Designing a minibinder against a Paraburkholderia universal stress protein

A site built from both strands and helices poses a double chemical problem. An exposed strand edge offers backbone groups that need precisely aligned hydrogen-bond partners, while the surrounding side chains, some hydrophobic and some polar, need neighbours of suitable size and character. Such a site, on a universal stress protein from Paraburkholderia, was the target of a 66-residue minibinder.

Target sequence: MLKILIPIFDARGAAQAARHSAFLFAEHCVAEVEILEVLEDVTIERTSAFWSEDELREQSQRHLSRALSETCAILDDAGVPYTSSYICGPFVKSVSRCVESGHADIVVVDASHLGMLRKLGMLMKVWRLRATPVTLLH

Starting binder: EFSVIVYVFNPGGKSLKTLKLIYKAFKKSKKYFKKHGDKDTVFFLDLMLKYIKEQIKKKEEEEKKQ

This is the structural model for those sequences.
């Protein structure tokens, strides 16, 4: 049975990814889920004079806490075994590290809230990684 | 209209058994999104199913040569 990774990278969470993962769990395809908070620290250079890396991480985690709670609630309601963890770094690098390490079998990204340019940017970055197919349709 | 779900995986490091499990899962995902009327995700899953089938065939051929 498979392990799914669901990244959370903004305040809107990953509700659709969680619902789909719960379906696959009920179909006996998935055994467990990991929710990964991806903490992109894109402003660390501008704020380094006033904020430590730990303080920036804590602020980002507070921002995502509601998104995490809502995503977890969907898995809880479906009875899906899950864990949560975090990683600091750019989204594409962080996801590719998890895929390359074999930590998860499939990464399911909730793209329901992404604008067109961000979807295209994500697709281009993921496309460069080991020819893994990713489609953002429009 | 945009696809709601994006799938990312690396077939190169996975066993033949795991690739077959992913194939089965994606077939069930296709039924799920078809029932919900998400034509874009169904189209993506069709492409993914073809890709995984090619990877399974490739890995089976590699195992025969060894």
């Amino acid at each position: 049975m498979l392990k799914i990774l669901i990244p959370i990278f903004d305040a809107r969470g990953a509700a659709q990814a969680a619902r789909h993962s719960a379906f696959l769990f009920a179909e006996h395809c998935v055994a467990e889920v990991e929710i990964l908070e991806v903490l992109e620290d894109v402003t660390i250079e501008r704020t380094s004079a006033f904020w430590s890396e730990d303080e920036l991480r804590e602020q980002s985690q507070r921002h995502l806490s509601r998104a995490l709670s809502e995503t977890c609630a969907i898995l809880d309601d479906a009875g899906v075994p899950y864990t949560s963890s975090y990683i600091c770094g750019p989204f594409v690098k962080s996801v590719s590290r998890c895929v390359e390490s074999g930590h998860a079998d499939i990464v399911v990204v909730d793209a329901s809230h992404l604008g067109m340019l961000r979807k295209l940017g994500m697709l281009m970055k993921v496309w460069r990684l080991r020819a893994t197919p990713v489609t953002l349709l429009h | 209209e945009f696809s709601v779900i994006v799938y990312v995986f690396n077939p190169g490091g996975k066993s033949l058994k795991t690739l077959k499990l992913i194939y089965k899962a994606f077939k069930k995902s296709k039924k799920y999104f078809k029932k919900h009327g998400d034509k874009d995700t169904v189209f993506f899953l069709d492409l993914m199913l073809k890709y995984i089938k090619e990877q399974i065939k490739k890995k089976e051929e590699e195992e025969k040569k060894q």

All structures and effects on binding were computed by a predictive model, and none was measured. Each step mutated the best binder so far, called the reference, and was compared with it. Mutations were carried forward only where a new reference is declared.

Step 1. I22Y+S29K altered the binder's first helix, where I22 lay against target L2 and I106, and S29 hydrogen-bonded to target H20. Predicted binding was greatly reduced. The variant could not be placed reliably, so no contacts explained the loss. Either larger side chain may have crowded the interface.

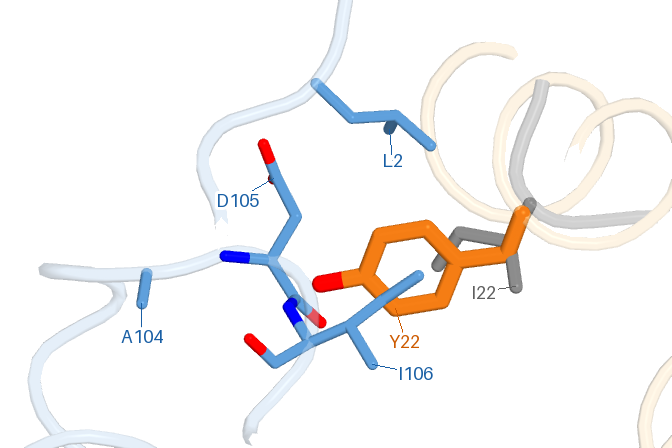
I22Y, laid onto the earlier pose near target L2, A104, D105 and I106, with the old side chain gray, the new one orange and target residues blue. Here and below, any dashes link polar atoms that lie close in one sampled model; the text counts only contacts that most of the models share.

Step 2. E1I+S29I replaced a glutamate that grazed target H138 and the serine bonded to target H20. The variant was predicted to bind more weakly. I1 only brushed target Q16, while I29 rested on target H20 and L24 without the hydrogen bond. The binder shifted and lost backbone bonds to target V109 and A111, which probably outweighed the added packing.

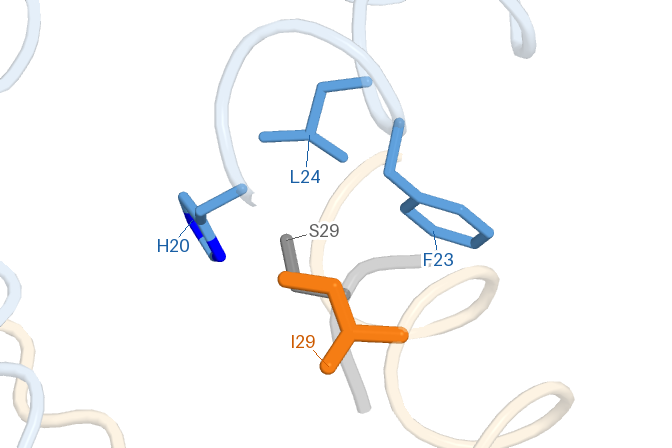
S29I with target H20, F23 and L24.

Step 3. E1R+T41L changed the same glutamate near target H138, along with T41, a second-helix residue with no persistent target contact. Predicted binding was essentially unchanged. R1 approached the like charge of target K119, and L41 found no partner. In a shifted pose, binder I5 took over the backbone bond to target V109 and reached target L123 and V126, perhaps offsetting the contacts lost.

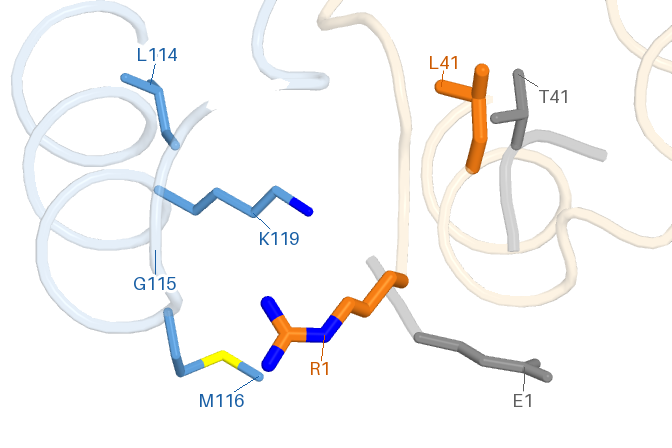
E1R+T41L with target L114, G115, M116 and K119.

Step 4. S29R alone replaced the serine that hydrogen-bonded to target H20. Predicted binding was reduced. Arginine still bonded to that histidine and also lay against target F23 and L24, but the binder moved and backbone bonds to target V109 and A111 were lost. Since lysine, isoleucine and arginine all appeared in poorer variants, small size probably mattered here, beyond the hydrogen bond itself.

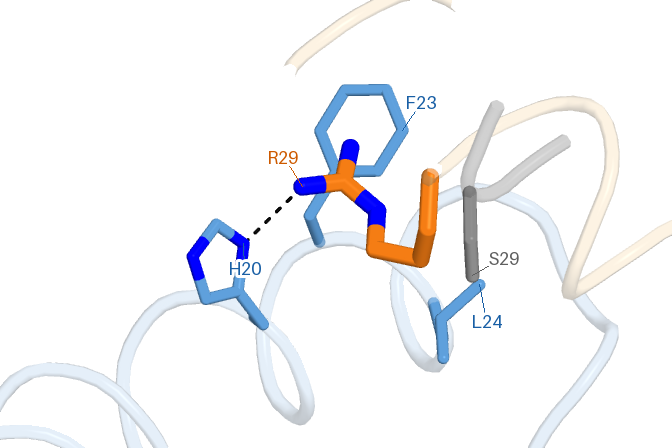
S29R with target H20, F23 and L24.

Step 5. I5V removed one carbon from a binder strand residue that leaned on target Q16. This variant was predicted to bind more tightly and became the reference. V5 formed a backbone bond with target V109 and touched target V126, while binder S3 paired with the backbone of target A111 and S112. The strand had slipped by one residue, suggesting that valine allowed a better-fitting alignment, or register.

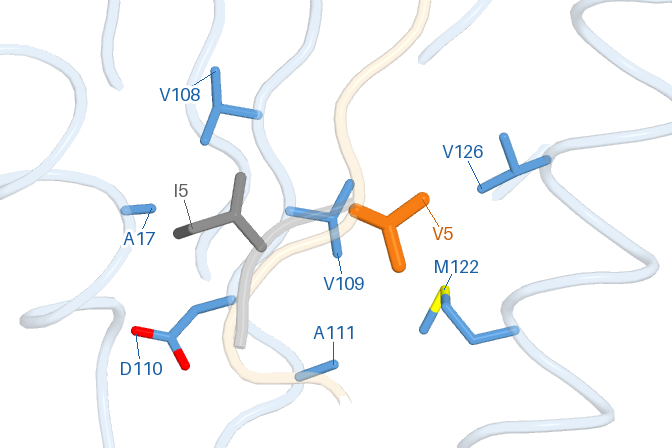
I5V with target V108, V109, A111, M122 and V126.

Step 6. F2V+V4E altered the binder's N-terminal loop, where F2 contacted target K119 and L123, and V4 contacted target Q16 and V108. Weaker binding was predicted. V2 kept only target K119, and E4 took over the backbone bonds to target A111 and S112 as binder V5 lost its bond to target V109. Reduced hydrophobic contact or the cost of partly burying a charge could have been responsible.

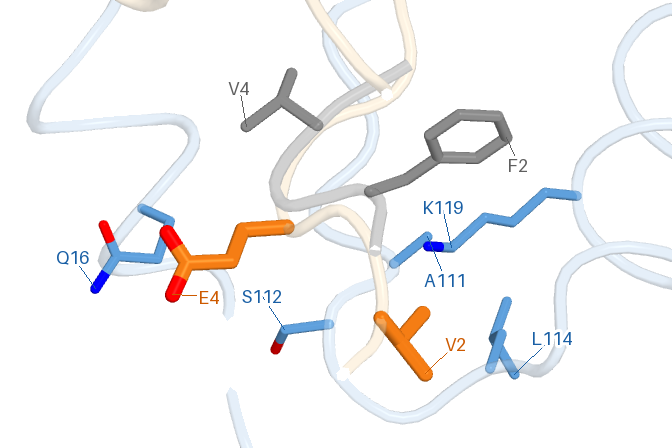
F2V+V4E, with the old binder laid onto the new pose, near target Q16, A111, S112 and K119.

Step 7. Y7I+Y32F replaced two tyrosines. Y7 had a backbone bond to target V107 and also met target V126 and L129, while Y32 lay on target H20 and F23. Predicted binding stayed about the same. I7 kept the backbone bond and contacted target V107, V126 and R130, and F32 retained target F23. Neither hydroxyl group appeared essential.

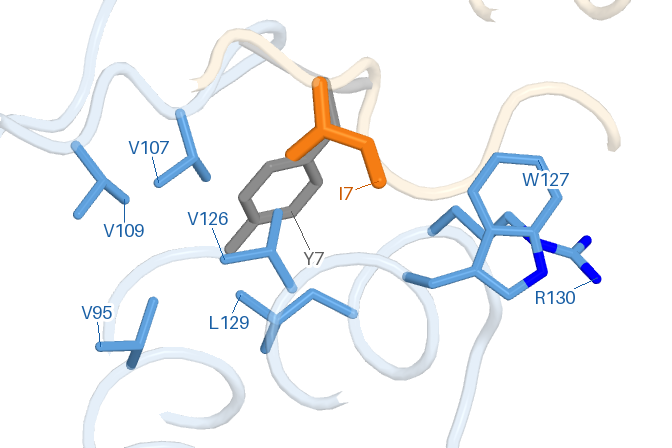
Y7I with target V107, V126, L129 and R130.

Step 8. F2M+A25L changed the phenylalanine on target K119 and L123 and a helical alanine touching target C29. There was little change in predicted binding. M2 kept only target K119, whereas L25 added target L2, L24 and I106, and the strand pairing shifted. Gains at one position may have balanced losses at the other.

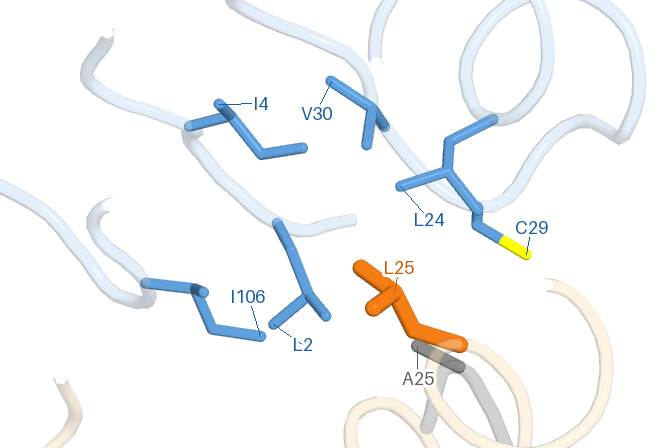
A25L with target L2, L24, C29 and I106.

Step 9. F2N+Y7I removed two aromatic rings, one against target K119 and L123, the other against target V107, V126 and L129. The variant was predicted to bind about as tightly as the reference. N2 scarcely reached target A111 and S112, while I7 kept its backbone bond and met target L123 and V126. The ring at binder position 2 seemed dispensable, at least alongside I7.

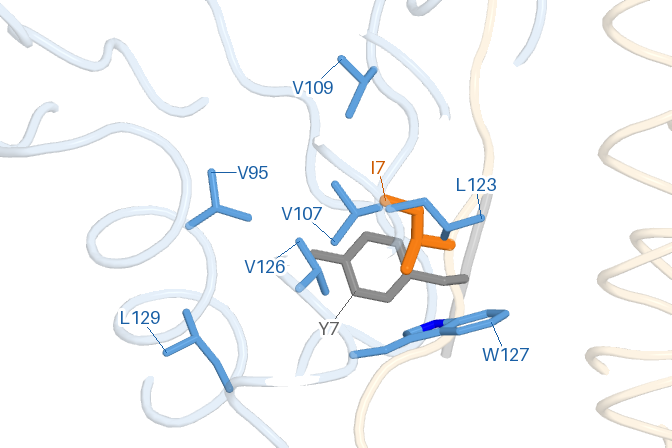
Y7I with target V107, L123, V126 and L129.

Step 10. T18N replaced a first-helix threonine in marginal contact with target L2 and D105. Predicted binding was effectively unchanged. N18 gained a hydrogen bond to target D105, while binder F9 lost contact with target L129. A polar bond near the surface often gains little because it replaces bonds to water, which may have applied here.

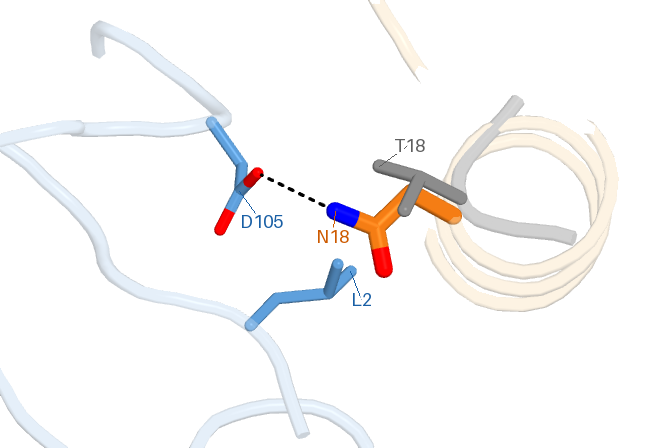
T18N with target L2 and D105.

Step 11. F33A cut back a phenylalanine resting on target H20. Predicted binding remained similar. A33 made no lasting target contact, and elsewhere some contacts lapsed while binder F44 reached target M124. The ring apparently contributed little, or its loss was compensated.

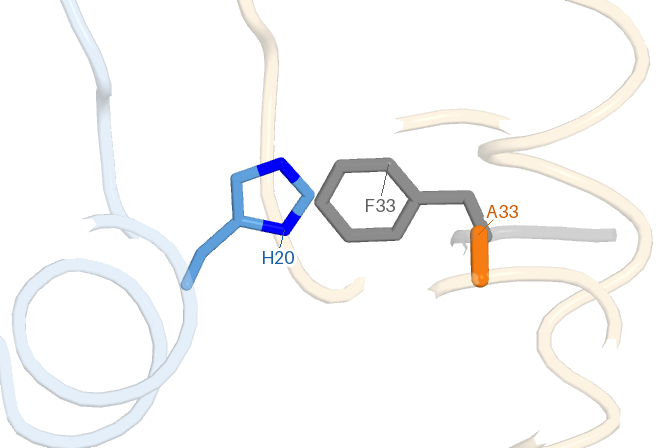
F33A with target H20.

Step 12. F2H+Y7I again replaced the phenylalanine on target K119 and L123 and the tyrosine on target V107, V126 and L129. Predicted binding was improved, making this the reference. H2 only grazed target S112, and I7 lay on target V108. The strand returned to its initial register, with binder V4 and V6 bonded to the backbone of target A111 and V109, respectively. Because Y7I had brought no gain with other partners, the combination may have favored this pose, although the histidine's sparse contacts did not explain how.

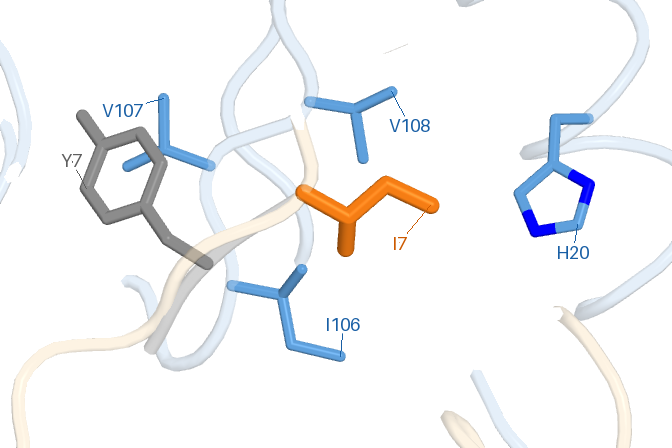
Y7I, with the old binder laid onto the new pose, near target H20, I106, V107 and V108.

Step 13. K58S shortened a second-helix lysine that had no stable contact with the target. It left predicted binding unchanged. Serine made no such contact either, as expected for a position outside the interface.

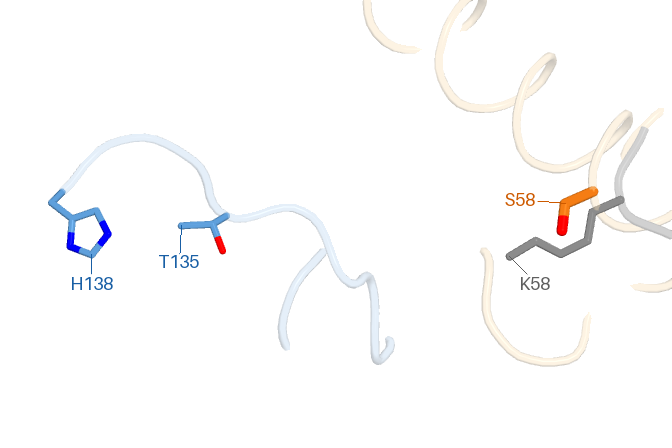
K58S with target T135 and H138.

Step 14. A25I enlarged the alanine beside target C29. The resulting binder was predicted to bind more weakly. I25 added contacts with target L2 and L24, but binder I22 lost target L2, and binder K28 lost its packing against target F23 and E27. Leucine had been tolerated here in a different background, so isoleucine's branching close to the helix backbone, more than bulk alone, may have displaced these neighbours.

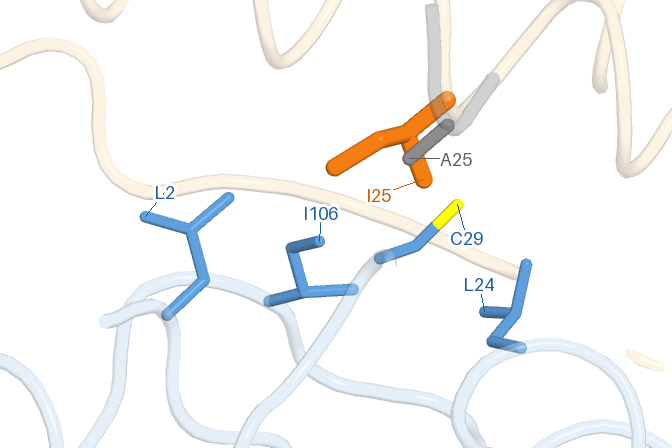
A25I with target L2, L24, C29 and I106.

Step 15. V4L+V6I added one carbon to each of two valines. V4 had backbone bonds to target A111 and S112 and touched target K119, while V6 offered only a backbone bond to target V109. Tighter binding was predicted, and the variant became the reference. With those bonds intact, L4 added packing on target A111, and I6 reached target M122, L123 and V126. Binder H2, S3 and L47 also gained contacts. The longer side chains probably filled space between the target's strand and helix, though their contributions were not separated.

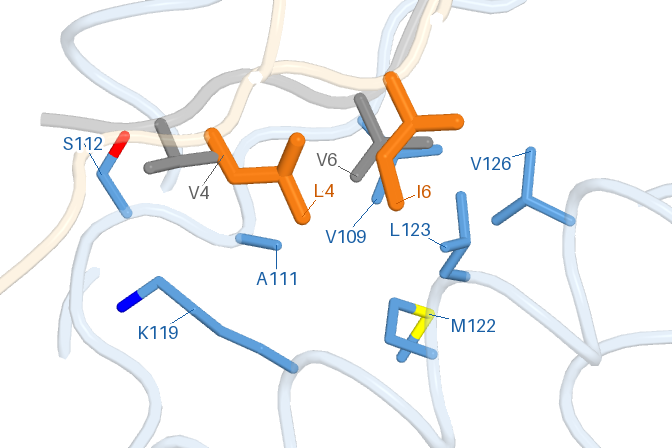
V4L+V6I with target V109, A111, S112, K119, M122, L123 and V126.

Step 16. L21K+K24R changed a first-helix leucine lying on target L2 and a lysine without a regular target partner. Predicted binding showed no clear change. K21 still touched target L2, presumably through the hydrocarbon part of its side chain, and R24 remained free of the target.

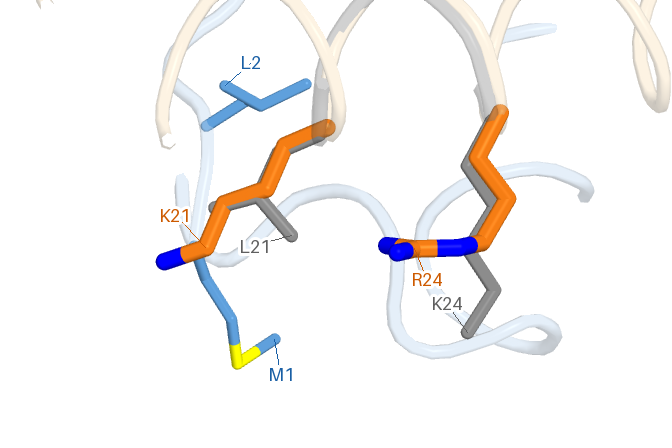
L21K+K24R with target M1 and L2.

The best design was the reference from step 15, carrying F2H+V4L+I5V+V6I+Y7I. It was predicted to bind far more tightly than the starting binder, and its interface was modelled with confidence.

Final binder: EHSLVIIVFNPGGKSLKTLKLIYKAFKKSKKYFKKHGDKDTVFFLDLMLKYIKEQIKKKEEEEKKQ

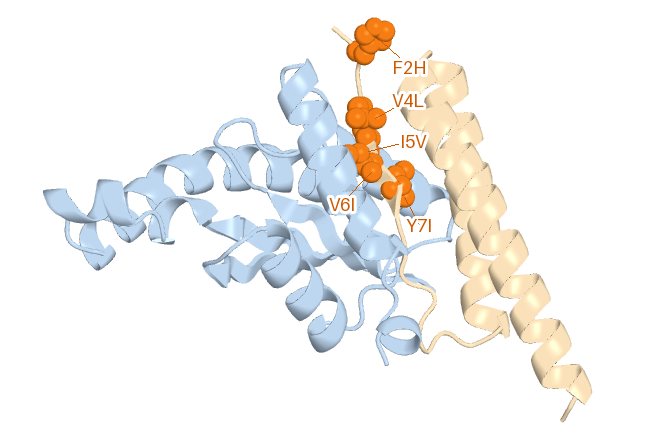
The final complex, with the target pale blue, the binder pale orange and side chains that differ from the start as orange spheres.

Overall, the predictions favored a binder that paired with the target's strand edge, through backbone bonds from positions 4, 6 and 8 to target A111 and S112, V109 and V107, respectively. Aliphatic side chains suited this segment: leucine at 4, valine at 5, isoleucine at 6 facing target M122, L123 and V126, and isoleucine at 7 against target V108, accompanied by histidine at 2. Of these mutations, only I5V was tested alone.

On the binder's first helix, the predictions favored keeping the small serine at 29 against target H20 and alanine, or possibly leucine, at 25. Positions 18, 21, 24, 32 and 33 tolerated the substitutions tried. Salt bridges from binder K14 and K28 to target D105 and E27 added to the modelled interface, as did binder F44, L47, M48 and Y51 around target W127 and R130, but these residues were never varied. The predictions argued against large residues at 29 and isoleucine at 25 and, less certainly because they came in pairs, against tyrosine at 22 and glutamate at 4 with valine at 2. Added side-chain contact was no guarantee of a predicted gain when it cost strand pairing or neighbouring contacts.